The target is an IclR family transcriptional regulator domain-containing protein from Burkholderiales; the sequence here may cover just one domain. Its binding site is a largely hydrophobic stretch of beta sheet, bordered by helices and loops.

Target sequence: MQLDRAQVEEAILETRQHGISRTIGQPIPGINAFCAPVFDSAGNLVLGITCMGPEATFDNDWNGRVASPLRACAVEVSRRLGYLEAT

Starting design, a 74-residue minibinder: SLLDVILELIRNPGEEPRRYRDPNGNTILIEVLDVKEDNPPPVFDPDDPNMFIIRIFRVTSLEDFLRALLGGQQ

Computed backbone of the complex, before any changes:
Amino acid sequence: MQLDRAQVEEAILETRQHGISRTIGQPIPGINAFCAPVFDSAGNLVLGITCMGPEATFDNDWNGRVASPLRACAVEVSRRLGYLEAT
Amino acid sequence: SLLDVILELIRNPGEEPRRYRDPNGNTILIEVLDVKEDNPPPVFDPDDPNMFIIRIFRVTSLEDFLRALLGGQQ
Repeated sequence: MQLDRAQVEEAILETRQHGISRTIGQPIPGINAFCAPVFDSAGNLVLGITCMGPEATFDNDWNGRVASPLRACAVEVSRRLGYLEAT
Repeated sequence: SLLDVILELIRNPGEEPRRYRDPNGNTILIEVLDVKEDNPPPVFDPDDPNMFIIRIFRVTSLEDFLRALLGGQQ
């Protein structure tokens, strides 16, 4: 599945606003994922951290057992790189 | 901790995935990749139903990152 430019821009805004993005059973069949961006001191993206797991066992709640720690991890990595926006 | 492993891999990425066993008994396979060069489909061990994969992508563009992850690895 390919995203068009509007879908990508919407996903970028969602990720910046929520600190994470999610996939459920797509684009890789049977796999759930969350992905969280990591920024440097200038606010430039330097890393993307993705956690993936089988759909049947991977908690897909936005504030669940997978998403919350992953989001927090990405925020802390960004802080260690000098990014001060996160609270 | 998982955070400490991730931070170590960011500083000193290896050639092979790192295994981390979390306190709940889950196996976490951690890889550092460059989305421009390689983003293969993840491979899960069918004998380990509690396996997760973490991929740390070195990227310079949020668009490129999201296209690779949300648009599939085709």

All structures here are computed, and every effect on binding is a prediction rather than a measurement.

At the start, the binder's strand 3 pairs with a target strand through backbone hydrogen bonds to Gly48, Thr50 and Met52. Binder helix 1 lies against target Glu76, Val77 and Arg80, while helix 2 covers the area around target Val8, Ile12 and Cys35. Each variant is made from, and compared with, the best design so far, called the reference. Edits are always in the binder.

## Variant 1: Either end of helix 2

Ser61 to Lys, Gly71 to Tyr and Gly72 to Trp together have a neutral predicted effect, so the starting design remains the reference. Trp72 reaches target Ile28 and Met52, but Tyr71 finds no lasting partner and Lys61, like the serine, only grazes target Leu45. Added hydrophobic contact does not automatically improve a design.

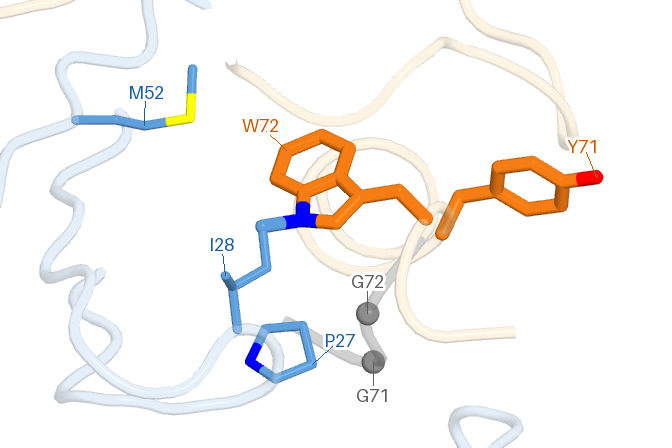
Gly72 to Trp and Gly71 to Tyr near target Pro27, Ile28 and Met52, with old residues gray, new ones orange and the target's blue. In every panel, a dashed line is a polar contact in that particular model; a bond that most other predictions lack is treated as absent in the text.

## Variant 2: Positions 44 and 71

With Phe44 to Ala and Gly71 to Leu, the design underperforms in silico. From its loop, the Phe44 ring rests on target Ile31, Met52, Gly53 and Pro54; alanine's methyl group holds none of these. Leu71 gains a contact with target Met1. Losing the ring is the likelier cause, though the edits are not tested separately.

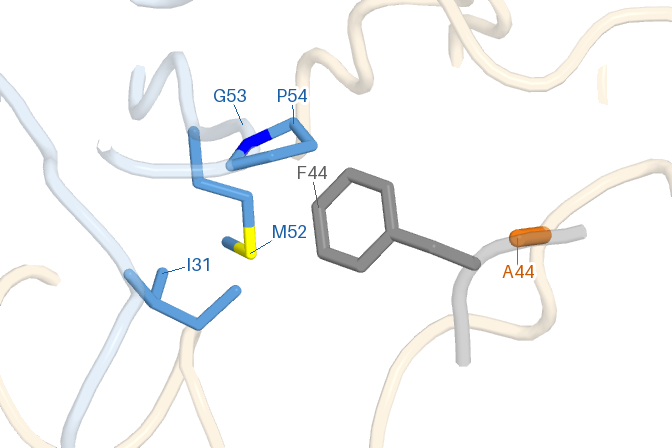
Phe44 to Ala beside target Ile31, Met52, Gly53 and Pro54.

## Variant 3: Strand 3 and the tail

Ile53 to Ser with Gly72 to Arg leaves predicted binding about the same. Serine gives up side-chain packing against target Met52 but keeps the backbone hydrogen bond to it, and Arg72 makes no stable contact. The backbone pairing may matter more at position 53 than the isoleucine side chain does.

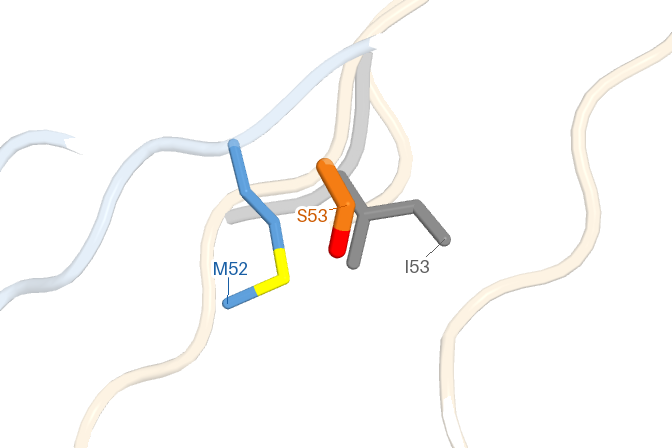
Ile53 to Ser next to target Met52.

## Variant 4: The face of helix 2

Changing Glu63 to Ile and Leu66 to Phe makes no appreciable difference in silico. Phe66 retains leucine's contacts with target Ala11 and Ile12 and adds Val8, while position 63 largely lets go of that same valine. The helix seems to redistribute its packing without a net gain.

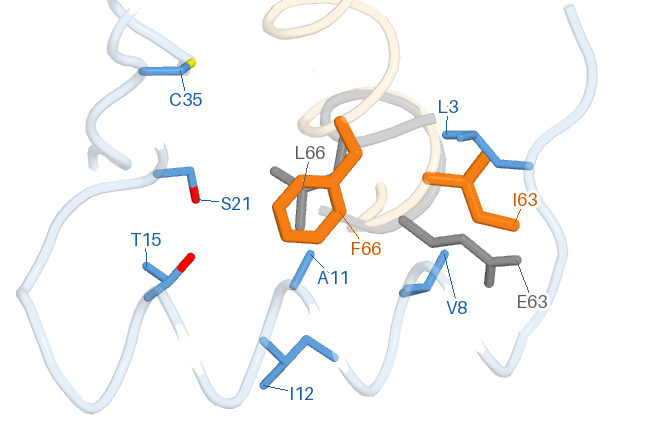
Leu66 to Phe and Glu63 to Ile among target residues including Val8, Ala11 and Ile12.

## Variant 5: Two arginines

The predicted effect of Arg58 to Asn and Arg67 to Tyr is neutral. Position 58, on strand 3, stays at the fringe of target Val46 and Leu47. In helix 2, replacing Arg67 removes a positive charge near target Arg5, but also a contact with target Val8. Relief of repulsion and loss of packing may cancel.

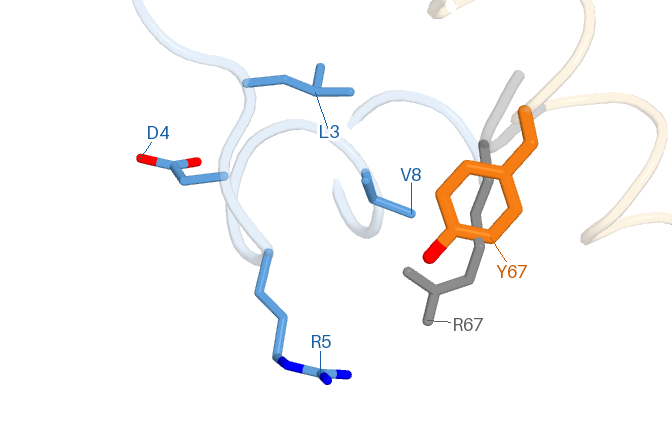
Arg67 to Tyr near target Leu3, Asp4, Arg5 and Val8.

## Variant 6: Positions 42 and 54

A variant carrying Pro42 to Ile and Ile54 to Phe ties with the reference in silico. On strand 3, Phe54 keeps target Cys51 and extends to target Leu70. In the loop, Ile42 holds target Met52 but loses Ile28. The larger ring appears to fit, with no evident benefit in this pairing.

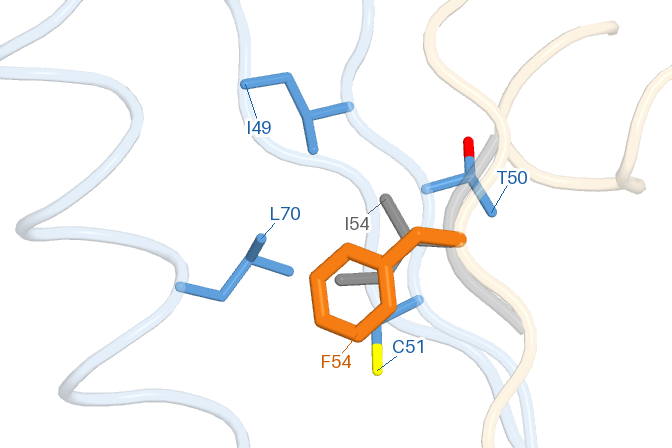
Ile54 to Phe with target Ile49, Thr50, Cys51 and Leu70.

## Variant 7: Both helices and strand 3

Leu3 to Tyr, Phe57 to Tyr and Arg67 to Lys leave the prediction essentially unchanged. Binder Tyr3 keeps target Glu76, adds packing against Val77 and Arg80, and hydrogen bonds to that arginine. Tyr57 gains target Thr50, whereas Lys67 has no persistent contact. Helix 2 loses its hold on target Val8, which might offset the gains.

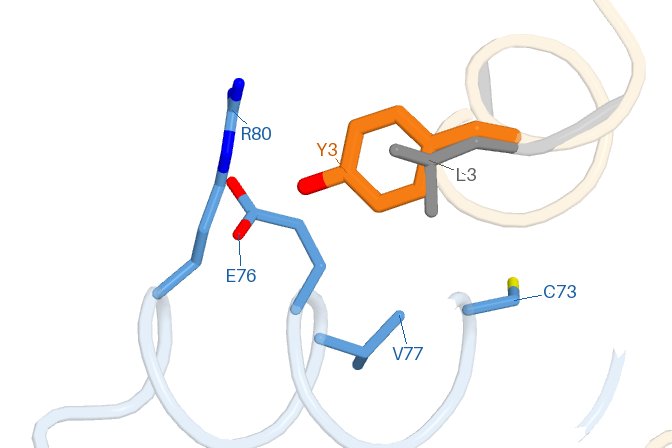
Binder Leu3 to Tyr against target Cys73, Glu76, Val77 and Arg80.

## Variant 8: Along strand 3

Arg55 to Ile and Phe57 to Val have a strongly negative predicted effect. Both positions keep their backbone hydrogen bonds, to target Thr50 and Gly48 respectively, and Ile55 still touches target Met52. Binder Ile53 stops packing there, but variant 3 tolerates that loss. Although beta-branched residues generally suit strands, this pair fares badly, and the contacts do not explain why.

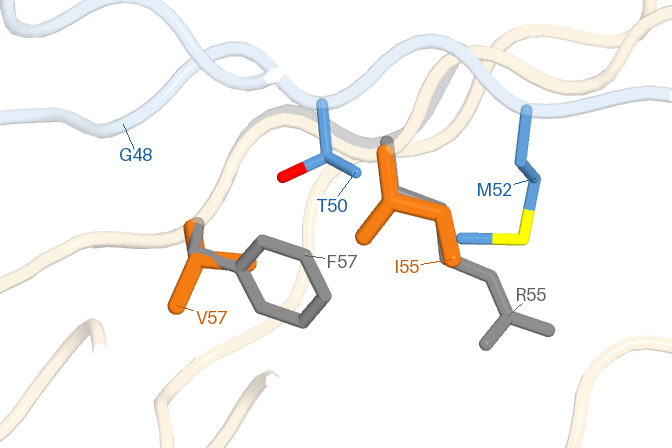
Arg55 to Ile and Phe57 to Val opposite target Gly48, Thr50 and Met52.

## Variant 9: Late in helix 2

With Arg67 to Met and Leu70 to Ala, the design performs much like the reference in silico. Met67 removes the charge near target Arg5, but leaves Val8 and only brushes Met1. Binder position 70 trades target Leu3 for Pro27. Once again, removing the apparent repulsion brings no net advantage.

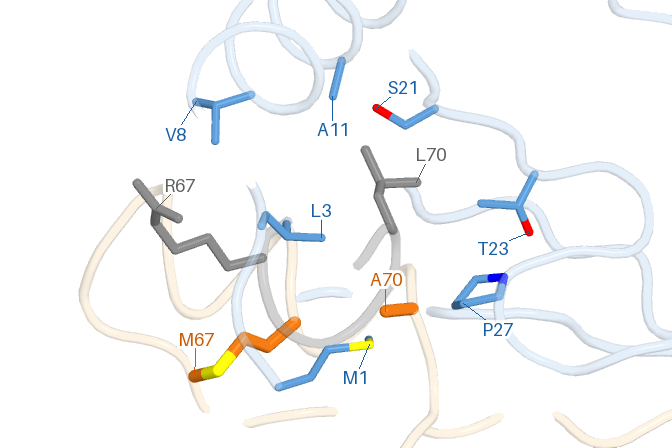
Binder Leu70 to Ala and Arg67 to Met near target Met1, Leu3, Val8 and Pro27.

## Variant 10: Positions 59, 66 and 73

Combining Val59 to Ile, Leu66 to Met and Gln73 to Ile outperforms the starting design in silico, and this becomes the reference. Just beyond strand 3, Ile59 keeps target Leu45 and Leu47 and now packs against Val46, its backbone hydrogen-bond partner. Met66 shifts from target Ala11 and Ile12 to Leu3. In the tail, Ile73 settles on target Met1 and Ile28, where glutamine made little contact. Fuller hydrophobic coverage plausibly helps, but no single edit can take the credit.

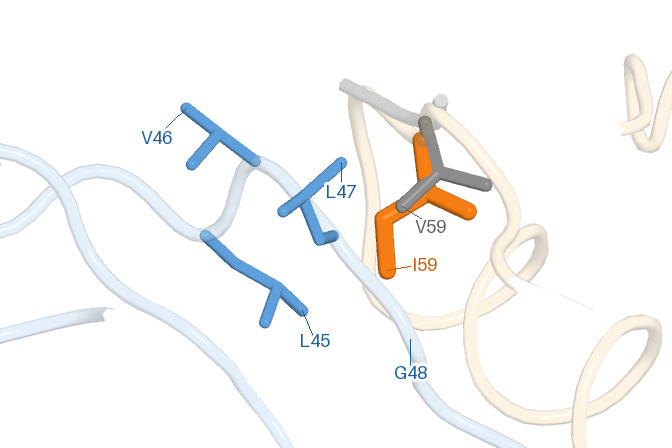
Val59 to Ile alongside target Leu45, Val46, Leu47 and Gly48.

## Variant 11: Positions 53 and 59

For Ile53 to Asp with Ile59 to Phe, the predicted effect is large and negative. The backbone hydrogen bonds survive, but Asp53 no longer packs against target Met52, and Phe59 exchanges packing on target Val46 and Leu47 for Gly48. Since serine is tolerated at 53, the likelier problems are a charge beside a nonpolar surface, an ill-fitting ring at 59, or both.

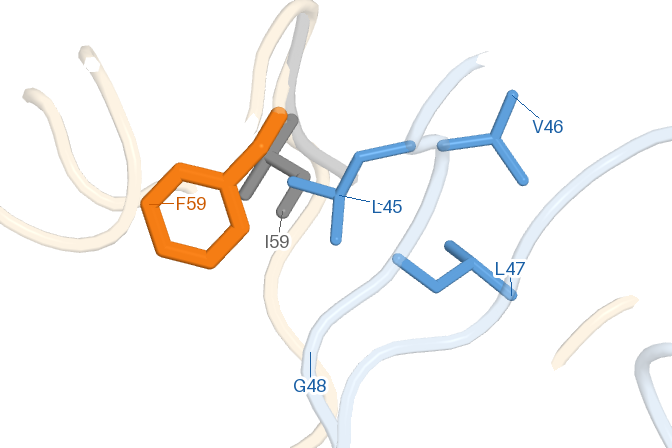
Ile59 to Phe alongside target Leu45, Val46, Leu47 and Gly48.

## Variant 12: In and around helix 2

Ser61 to Val, Arg67 to Met and Gln74 to Leu yield a design that underperforms in silico. In this reference, Arg67 hydrogen bonds to the backbone of target Met1; methionine cannot do so and rests on target Leu3 instead. Leu74 gains target Met1, while Val61 has no regular partner. The lost bond or added exposed hydrophobic surface could be responsible.

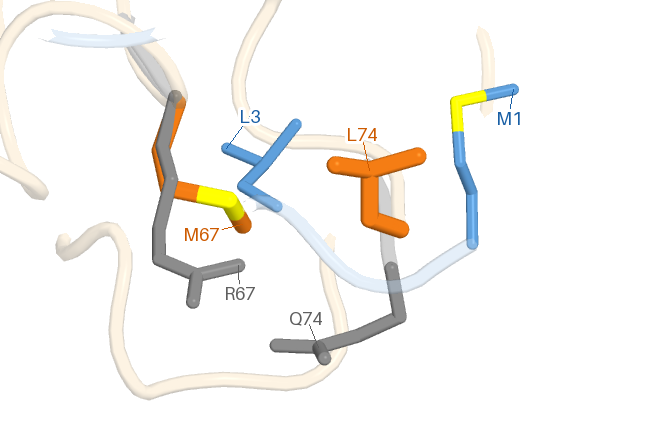
Arg67 to Met and Gln74 to Leu near target Met1 and Leu3.

## Variant 13: Two leucines

The variant with Phe44 to Leu and Met66 to Leu underperforms by a wide margin in silico. Leu44 keeps target Pro54 but loses Ile31, Met52 and Gly53. Position 66 moves from target Leu3 to Val8. Taken with variant 2, this suggests that hydrophobicity alone is insufficient at 44, where a broad, flat ring spans the patch.

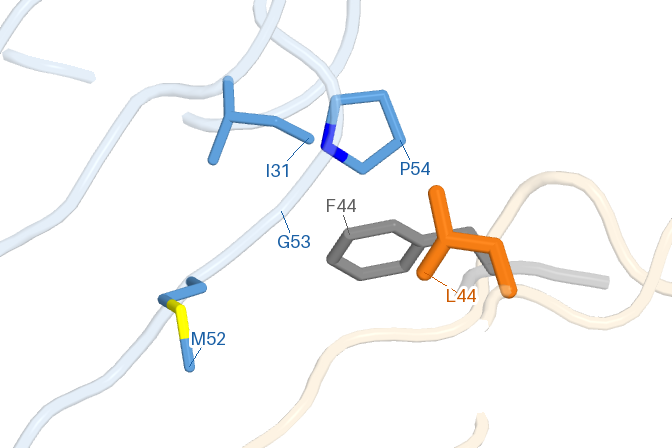
Phe44 to Leu beside target Ile31, Met52, Gly53 and Pro54.

## Variant 14: Two phenylalanines

Phe44 to Tyr plus Phe65 to Ser has a sharply negative predicted effect. Tyr44 retains most of the patch, losing only target Met52. The change in helix 2 is greater: Phe65 covers target Ser21, Cys35, Ala36, Pro37 and Leu45, whereas serine scarcely reaches Leu45. Uncovering this surface is probably the main cost, though the tyrosine may contribute.

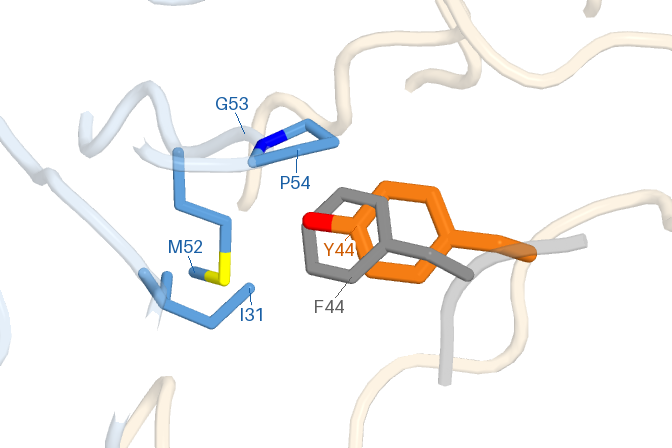
Phe44 to Tyr beside target Ile31, Met52, Gly53 and Pro54.

## Variant 15: Positions 52 and 62

The predicted effect of Phe52 to Gln and Leu62 to Asp is positive, and both edits pass into the reference. On strand 3, Gln52 keeps target Phe58 and adds Cys51. Asp62 touches target Ile12, as leucine did. These modest contact changes leave the gain largely unexplained. One possibility is that both sites are partly exposed and suit polar groups; aspartate also tends to stabilize the beginning of a helix, where residue 62 sits.

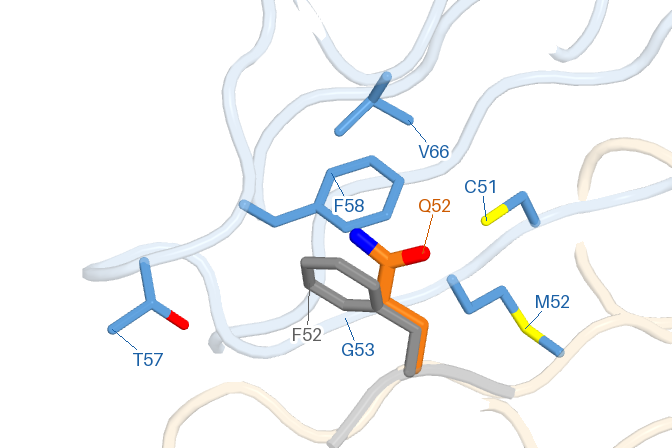
Phe52 to Gln among target residues including Cys51, Thr57 and Phe58.

## Variant 16: Strand 3 and helix 2

With Ile53 to Phe, Ala68 to Leu and Leu69 to Ile, the design heavily underperforms in silico. Phe53 preserves the contacts with target Met52. Leu68 touches target Cys35 but loses the backbone hydrogen bond that alanine makes to target Thr50. Ile69 gives up target Arg22 and Thr23 for Ala11. Extra bulk and altered branching may unseat helix 2, though a cost from Phe53 cannot be excluded.

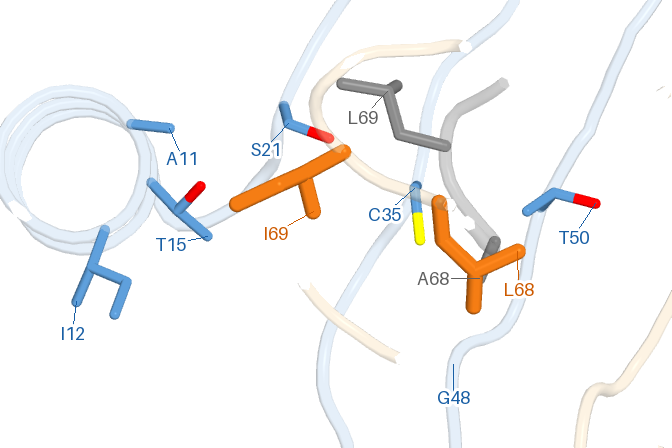
Leu69 to Ile and Ala68 to Leu near target Ala11, Ser21, Cys35 and Thr50.

## Variant 17: Positions 58 and 66

Arg58 to Pro together with Met66 to Leu outperforms the reference in silico and replaces it. At the end of strand 3, Pro58 sits against target Leu47, which arginine only skimmed, and its ring may also stiffen the backbone. Leu66 keeps methionine's contacts with target Leu3, Gln7 and Val8. Its acceptance here further implicates the position 44 edit in variant 13.

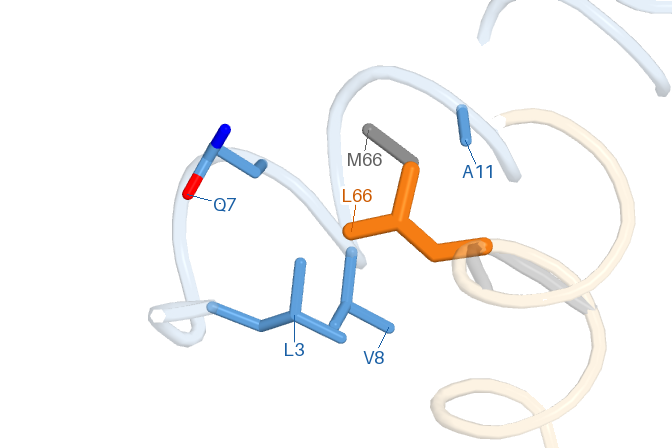
Met66 to Leu with target Leu3, Gln7, Val8 and Ala11.

## Variant 18: Positions 56, 63 and 67

Ile56 to Val, Glu63 to Ser and Arg67 to Tyr have a negative predicted effect, so the reference stands. On strand 3, Val56 keeps target Leu47 and adds Ile49. Ser63 loses target Val8, while Tyr67 lies on target Leu3 as arginine did. Serine's weak helix preference could matter, but the contacts single out no cause.

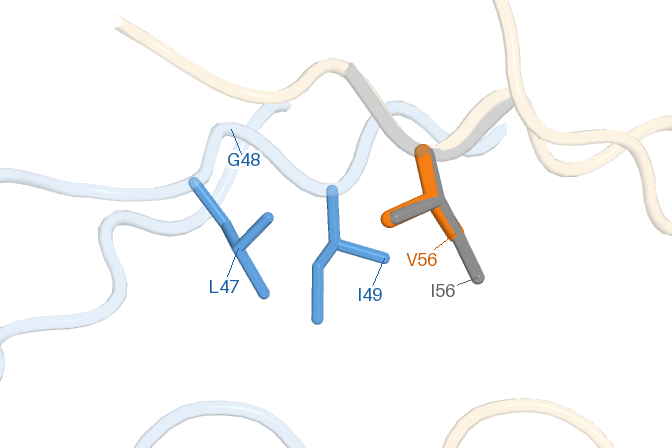
Ile56 to Val beside target Leu47, Gly48 and Ile49.

## The resulting design and what the target wants

Variant 17 is the best overall and far outperforms the starting design in silico. It carries Phe52 to Gln, Arg58 to Pro, Val59 to Ile, Leu62 to Asp and Gln73 to Ile, with position 66 back at its original leucine. Its interface is predicted with confidence.

Final sequence: SLLDVILELIRNPGEEPRRYRDPNGNTILIEVLDVKEDNPPPVFDPDDPNMQIIRIFPITSDEDFLRALLGGIQ

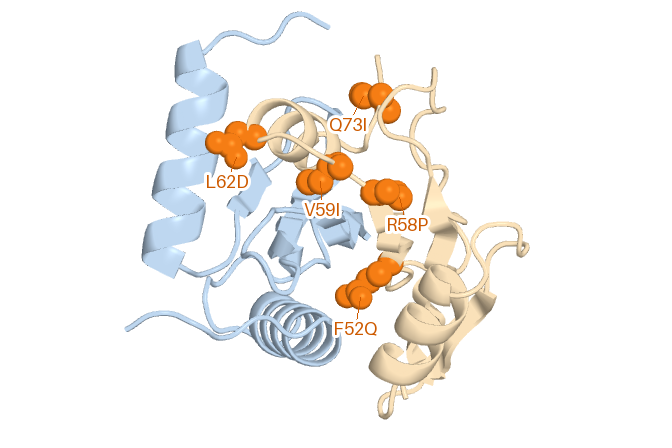
The final complex, with the target pale blue, the binder pale orange and side chains that differ from the start as orange spheres.

The predictions favor a binder whose backbone at positions 53, 55, 57 and 59 pairs with target Met52, Thr50, Gly48 and Val46, surrounded by well-fitted nonpolar side chains. They favor phenylalanine at 44, over target Ile31 and Met52 to Pro54, and at 65, over target Cys35 to Pro37. A small Ala68 and leucines at 66 and 69 suit helix 2, while helix 1 lays leucines against the helix bearing target Val77.

The predicted gains come in groups: isoleucines at 59 and 73, arriving with a methionine at 66 that is later dropped; polar residues at 52 and 62; and proline at 58 with leucine at 66. The changes to avoid, each seen only alongside other edits, are shrinking Phe44 or Phe65, putting beta-branched residues at both 55 and 57, pairing aspartate at 53 with a ring at 59, and reshaping 68 and 69. Extra hydrophobic bulk often brings no predicted benefit, so the shape of each side chain appears to matter more than its size alone.